Designing a nanobody against a HicA family toxin

The target was a bacterial addiction module toxin of the HicA family, possibly a single domain of the full protein. The binder was a nanobody (VHH) of 126 residues.

Target sequence: MPSNLSSKDVAWILEQIGIVLKRRGKEDVYVGEYAGNQKIVIVPRNKKNIPQGTLNSIWRQAGISSKTADEIWRKR

Starting nanobody: AVQLQASGGGFVQPGGSLRLSCAASGFTFSDYDMGWFRQAPGKEREFVSAILDFGDYTYYADSVKGRFTISRDNSKNTVYLQMNSLRAEDTATYYCARTNFGLDSDGDLVPKADVWGQGTQVTVSS

Structure prediction before any mutation:
Amino acid sequence: MPSNLSSKDVAWILEQIGIVLKRRGKEDVYVGEYAGNQKIVIVPRNKKNIPQGTLNSIWRQAGISSKTADEIWRKR
Amino acid sequence: AVQLQASGGGFVQPGGSLRLSCAASGFTFSDYDMGWFRQAPGKEREFVSAILDFGDYTYYADSVKGRFTISRDNSKNTVYLQMNSLRAEDTATYYCARTNFGLDSDGDLVPKADVWGQGTQVTVSS
Repeated sequence: MPSNLSSKDVAWILEQIGIVLKRRGKEDVYVGEYAGNQKIVIVPRNKKNIPQGTLNSIWRQAGISSKTADEIWRKR
Repeated sequence: AVQLQASGGGFVQPGGSLRLSCAASGFTFSDYDMGWFRQAPGKEREFVSAILDFGDYTYYADSVKGRFTISRDNSKNTVYLQMNSLRAEDTATYYCARTNFGLDSDGDLVPKADVWGQGTQVTVSS
């Protein structure tokens, strides 16, 4: 399970699966098609260490497991 | 003042089609996500579809995927909902909305609206 991830690290993981930044704001909005479905993922800005509960929410929004996120992260 | 004017509702038989339109005024239309919600009698208003300010990125409730298509024309400040293969359970008042996305208390994506139009009635009955 990936831990100690920044907002930048999460953005990188999302980009590996085709979910890319579309709009910056109070929170950043990422969008893309993954596994045949349109995904919208809301990511907190400028966090050096995103809480685990928020990370789990991000993976759920993206339609991936924390295991899949960890596998992607290990390939950077 | 910000206004959203929905039209195009009516009576249709099951399997039929309708196209809803929503004309927007009072704001910079191209800067906002737009969407459709619906409310059947005795039920809570539910999300139907949204289209992001980029125009090509769309999101649908599972109950309407493959049957409904949202689109927008920024030159006319108008959002559309093409409804095909209509069913009795699609009967509702349909509301155009200026939308956004947030998270609920469980961290799940939830569509929200900050401006609502007047509704247009869609009735699907044999």

Residues are numbered sequentially along each chain, not by an antibody scheme. The site on the target combined strands bearing basic K22 and R23, polar Q38 and hydrophobic V31, I40 and I42, a loop with K26 and E27, and a helical stretch with S57, R60 and Q61. The starting nanobody met the strands with CDR1 and CDR2, while CDR3 reached from the strands to the helix.

All structures and binding effects described here came from computation rather than measurement. Each candidate was made from, and compared with, the best design so far, called the parent.

1. The first candidate carried L52N in CDR2 and was inferior by the score. L52 had only grazed target V31, yet with asparagine the nanobody could not be placed reliably on the target. So marginal a contact hardly explained the result, although a polar amide may have supported the loop less well than leucine.

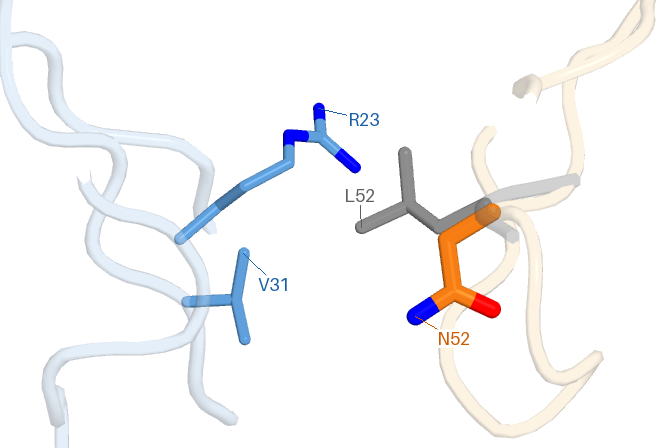
L52N laid onto the parent's pose near target R23 and V31, with the old side chain gray, the new one orange and target residues blue. Only one of the repeated predictions is pictured each time, with dashes for its possible hydrogen bonds; the discussion ignores those that don't recur across predictions.

2. F54V in CDR2 and G102M in CDR3 were together predicted to destabilize the complex. F54 had rested against target K22, and G102 had lightly touched target I42. No dependable binding arrangement emerged for the candidate. Valine may have been too short to reach the lysine, or methionine too bulky to replace glycine, but the two effects could not be separated.

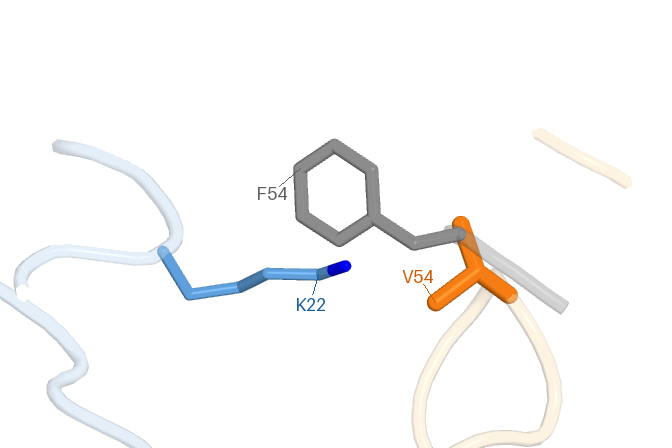
F54V beside target K22.

3. With F54D and Y57F, both in CDR2, the modelled interface improved greatly. Where F54 had simply leaned on target K22, D54 formed a salt bridge with it, a natural match for a basic patch. Y57 had covered target V31 and G32 and hydrogen-bonded to the G32 backbone. F57 gave up that bond but extended its packing to target Q38 and I40. Either mutation could have contributed, and both passed into the new parent.

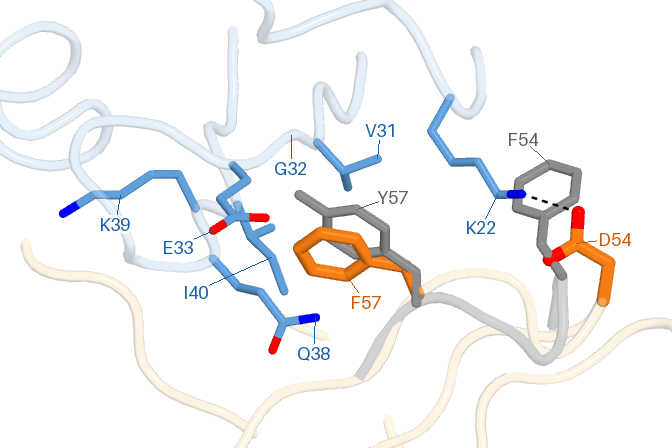
F54D and Y57F with target K22, V31, G32, Q38 and I40.

4. D108E in CDR3 was predicted to be deleterious. Glutamate kept the salt bridge that aspartate had made with target R60 and even added packing against it, so the contacts did not account for the loss. One possibility was that the longer, more flexible side chain cost more to hold in place.

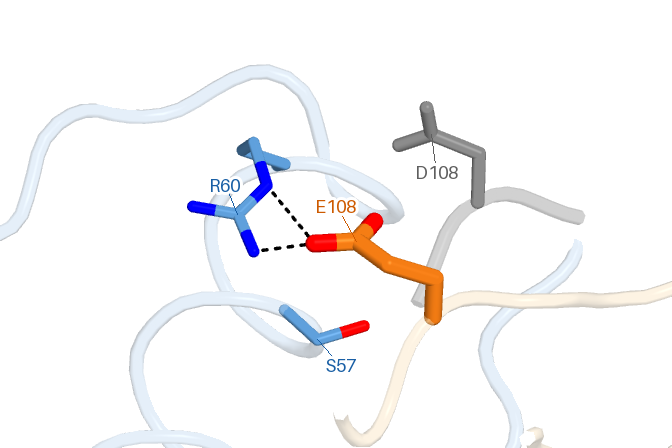
D108E near target S57 and R60.

5. Combining F57I in CDR2 with F101M in CDR3 gave a candidate far inferior by the score. F57 had spread over target V31, G32, Q38 and I40, and F101 had also pressed on I40. Without the two rings, the nanobody's position became uncertain. Broad aromatic faces probably suited this strand surface better than a branched or flexible chain, though neither mutation was tested alone.

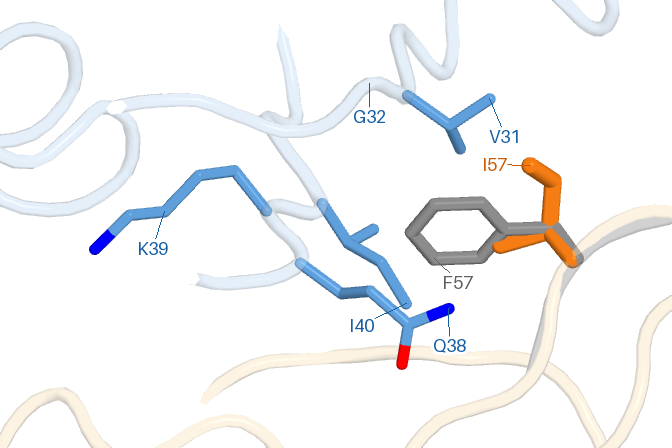
F57I laid onto the parent's pose, with target V31, G32, Q38 and I40.

6. When Y59W in CDR2 was paired with D108E, the modelled interface deteriorated sharply. Tryptophan lay against target I40 as tyrosine had, and the salt bridge to target R60 persisted. The losses appeared elsewhere: binder L103 came away from target I42, and binder L109 from target I40. The larger ring may have displaced CDR3, adding to the penalty already seen for D108E.

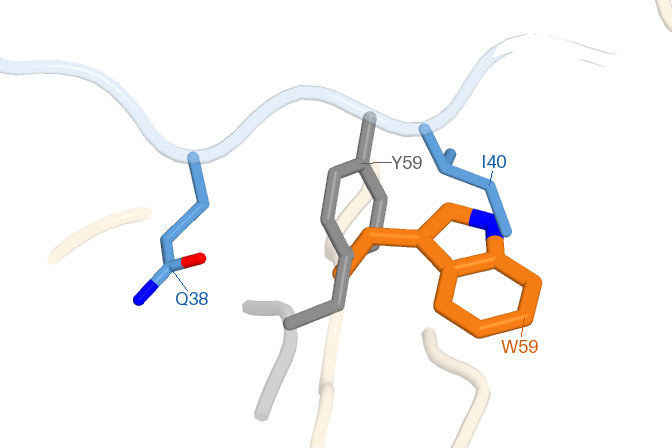
Y59W next to target Q38 and I40.

7. Two CDR3 mutations, N100R and A113P, were predicted to be beneficial. Neither position touched the target consistently before or after, so direct contacts offered no explanation. Proline might have stiffened the loop, and arginine might have altered longer-range electrostatics. The pair was carried forward in the new parent.

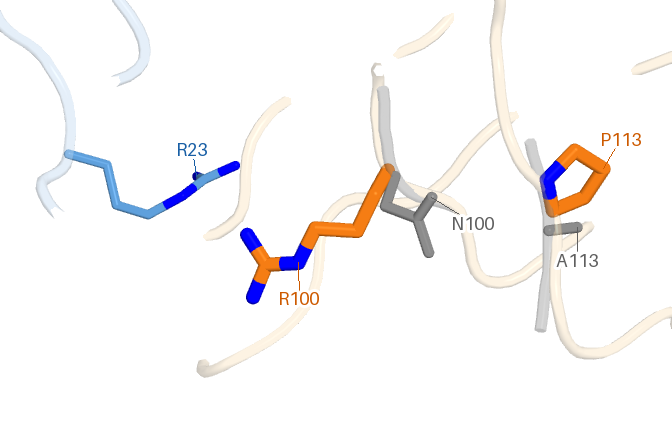
N100R and A113P, shown with target R23.

8. R100L with D108E, both in CDR3, was predicted to destabilize the complex strongly. Leucine, like the arginine it replaced, made no lasting contact, and E108 still paired with target R60. The contacts therefore left the result unexplained. Since D108E alone had cost less in an earlier parent, removing the arginine may have added to the damage.

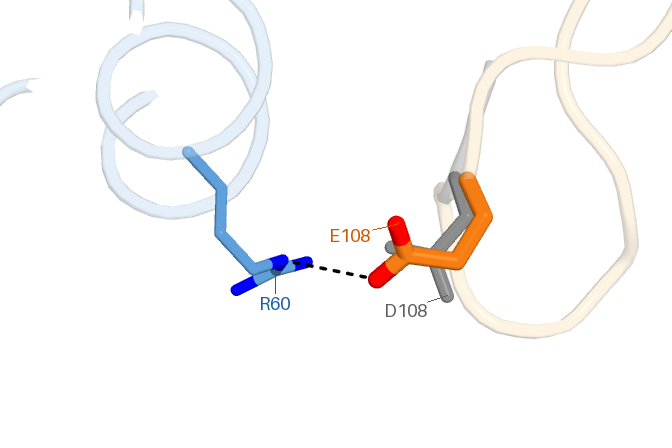
D108E beside target R60.

9. The candidate with D106R and D108G in CDR3 was markedly inferior by the score. Target R60 lost both its hydrogen bond to the D106 backbone and its salt bridge with D108. R106 merely brushed target G53 and T54, as G108 did S57. Packing shifted too: binder Y59 and L109 left target I40 and binder L103 left Q61, while binder F101 gained I42 and L109 gained Q61. Removing two acids and adding a base near an arginine was probably a poor electrostatic match.

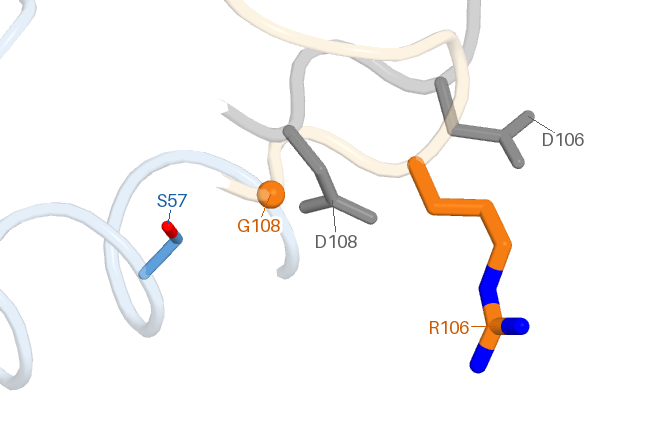
D106R and D108G near target S57, with the parent laid onto the candidate's pose.

10. T58Y in CDR2 and L103Q in CDR3 were jointly predicted to be highly deleterious. Y58 kept the backbone hydrogen bond to target Q38 and added packing there. L103 had nestled against target I42 and Q61, whereas Q103 packed only on I42 and bonded to its backbone. Binder D56, D106 and G107 gained backbone hydrogen bonds to target Q38, S57 and Q61, respectively, but binder Y59 lost target I40. The new bonds apparently did not repay the lost packing, perhaps because polar groups must shed water to form them.

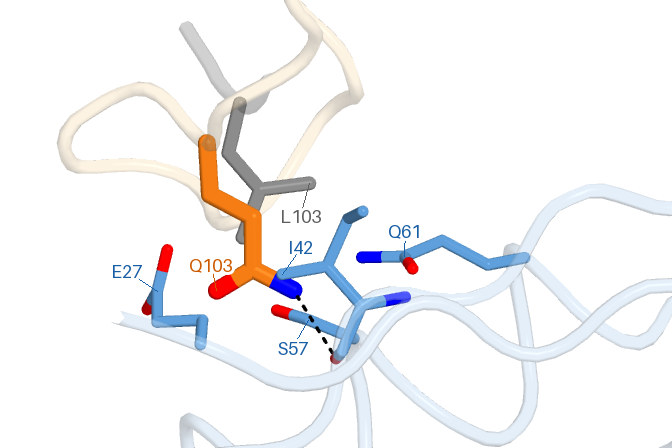
L103Q among target E27, I42, S57 and Q61.

11. The single CDR3 mutation L109K was predicted to stabilize the complex. Leucine had contacted target I40 and I42. Lysine lay along I42 and Q61 and hydrogen-bonded to the I40 backbone, plausibly because it combines a long hydrocarbon stem with a polar tip. Elsewhere, binder R100 gained a salt bridge with target E27, L52 reached target I40, and the D56 backbone bonded to target Q38. These gains seemed to outweigh the lost contacts of binder Y59, L103 and D106 with target I40, Q61 and R60, respectively. This candidate became the parent.

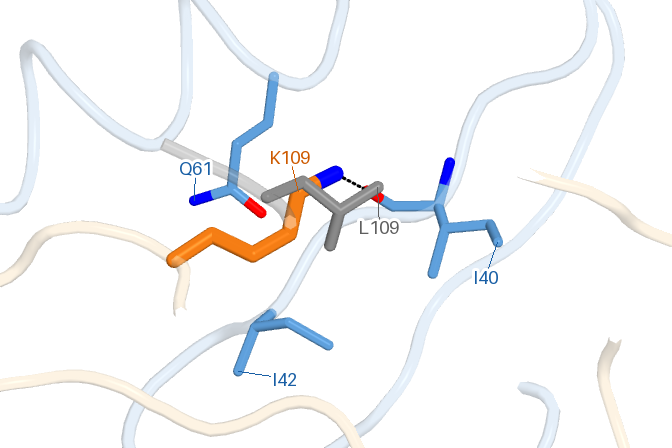
L109K with target I40, I42 and Q61.

12. After D54Y in CDR2 and F101M in CDR3, the modelled interface deteriorated greatly. The salt bridge from D54 to target K22 gave way to a glancing touch by tyrosine. F101 had covered both target I40 and I42, but methionine reached only I42. A charge pair and part of the hydrophobic cover disappeared together, and either could have mattered.

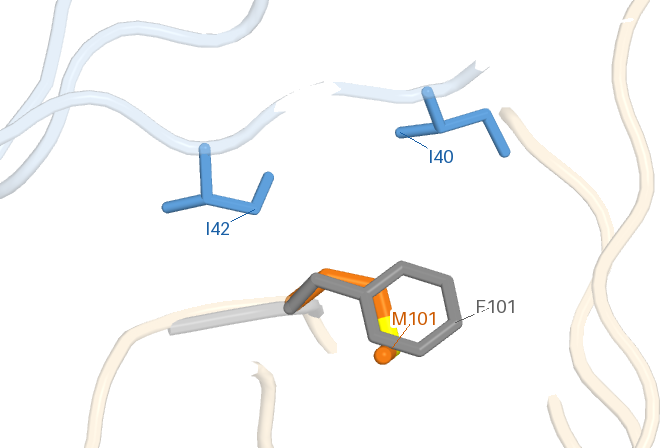
F101M beside target I40 and I42.

13. F101L and K109I, both in CDR3, made a candidate far inferior by the score. L101 still met target I40 and I42, and I109 still met I42 and Q61, but the hydrogen bond from position 109 to the I40 backbone was gone. Binder T58 also lost its hydrogen bonds to target Q38, although binder R100 gained packing on target K26. The result suggested that hydrophobic contact alone could not replace the polar links along this strand.

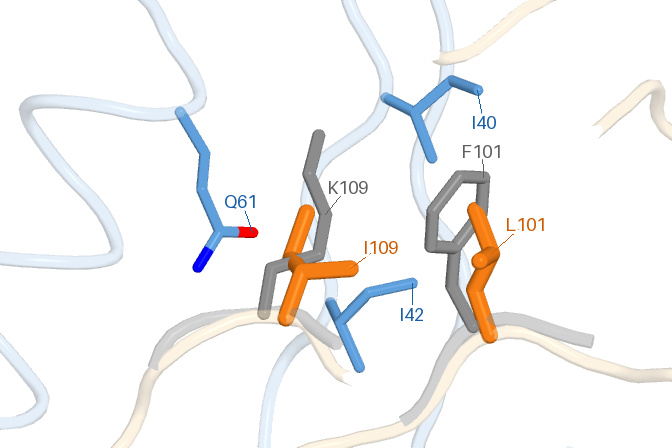
F101L and K109I with target I40, I42 and Q61.

14. T58L in CDR2 with G102L in CDR3 was predicted to be strongly deleterious. L58 retained the backbone bond to target Q38 but lacked the hydroxyl for threonine's side-chain bond. L102 only skimmed target K26, E27 and I42, little more than glycine had done. Meanwhile binder R100 lost its salt bridge with target E27 and binder F101 left target I40, which hinted that CDR3 had been pushed out of position.

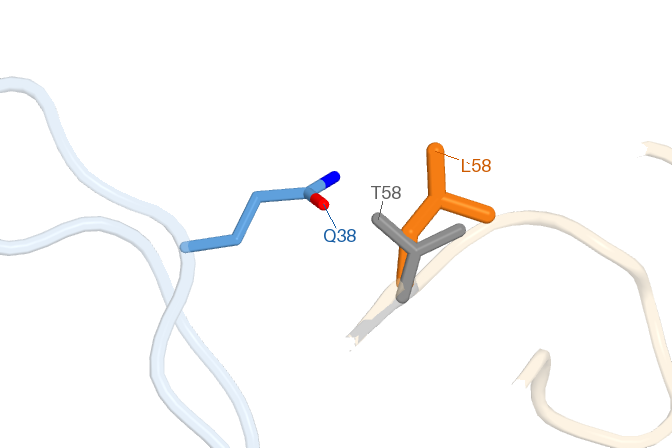
T58L next to target Q38.

15. D33G in CDR1 and F101W in CDR3 were predicted to destabilize the complex severely. The parent had paired D33 with target R23 and seated F101 on target I40 and I42, whereas the candidate had no trustworthy placement. Loss of the charge pair, crowding by the larger ring, or both may have been responsible.

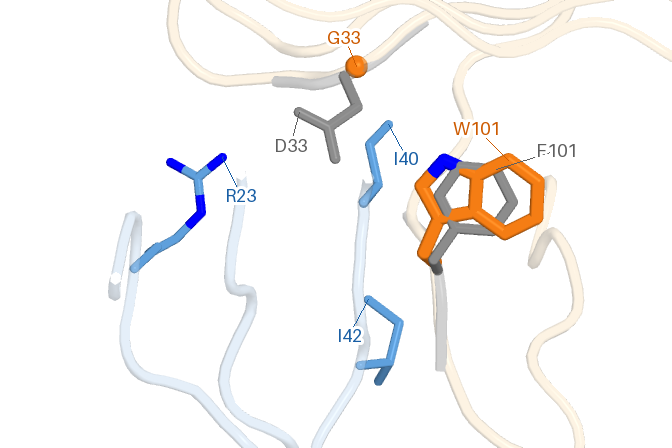
D33G and F101W with target R23, I40 and I42.

16. G102Y alone, in CDR3, was much inferior by the score. Glycine had scarcely touched target E27 and I42, and tyrosine found new packing on target K26. However, binder R100 and F101 again lost target E27 and I40, respectively, just as in candidate 14. This recurrence suggested that glycine's small size or backbone freedom allowed its neighbours to reach their partners.

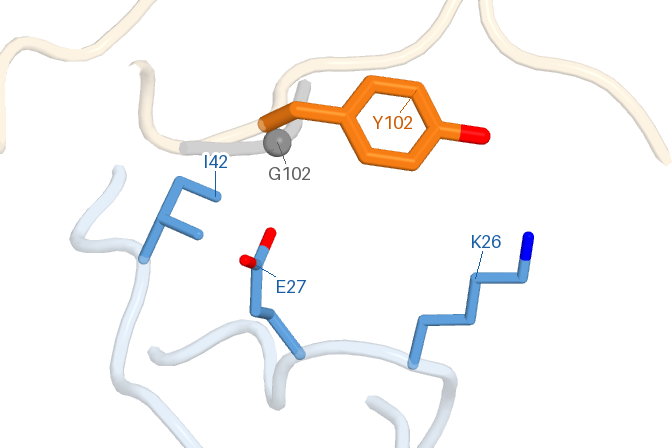
G102Y near target K26, E27 and I42.

17. F57Y, which restored the starting residue in CDR2, was predicted to be neutral, and the parent was retained. Both rings covered target V31, G32, Q38 and I40, so the hydroxyl seemed to matter little. By inference, F54D was the likelier source of the gain in candidate 3, although other positions had changed since then.

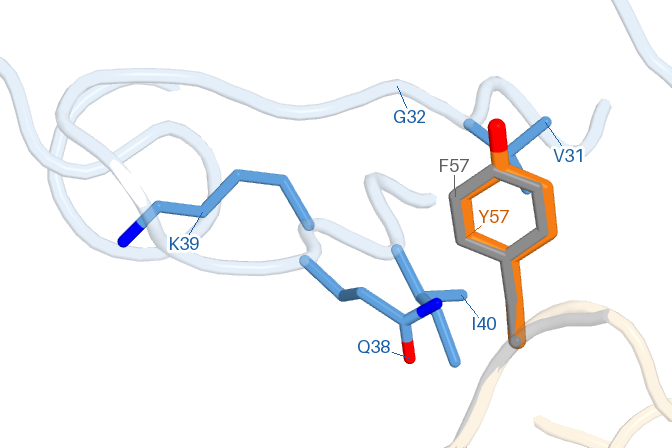
F57Y with target V31, G32, Q38 and I40.

The best design overall was candidate 11, which carried F54D, Y57F, N100R, L109K and A113P. It was far superior to the starting nanobody by the score, and its interface was predicted with confidence.

Final nanobody: AVQLQASGGGFVQPGGSLRLSCAASGFTFSDYDMGWFRQAPGKEREFVSAILDDGDFTYYADSVKGRFTISRDNSKNTVYLQMNSLRAEDTATYYCARTRFGLDSDGDKVPKPDVWGQGTQVTVSS

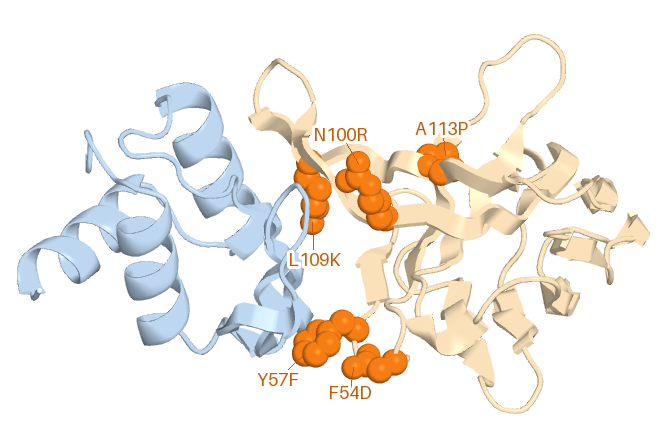
The final complex, with the target pale blue, the nanobody pale orange and side chains that differ from the start as orange spheres.

Against this target, the predictions favored a hydrophobic centre surrounded by matched charges. Binder aspartates met the target's basic residues: D33 at R23, D53 at K22 and R23, D54 at K22, and D108 at R60. In the centre, the favored design placed an aromatic ring at position 57, either F or Y, over target V31, G32, Q38 and I40. Binder F101 covered target I40 and I42, flanked by L52 on target K22 and I40 and by L103 on target E27, I42 and P44.

The predictions also favored hydrogen bonds along the strand, from binder T58 to target Q38 and from binder K109 to the target I40 backbone. Binder R100, which eventually paired with target E27, was favored together with P113, although their separate contributions remained unknown.

Single mutations argued against asparagine at binder position 52, glutamate at 108 and a bulky tyrosine in place of G102. Evidence from paired mutations was less direct, but it disfavored removing the interface aspartates, replacing F101 or T58, enlarging Y59 and making L103 polar. An added contact was a poor guide to predicted binding unless it was weighed against what the rest of the interface lost.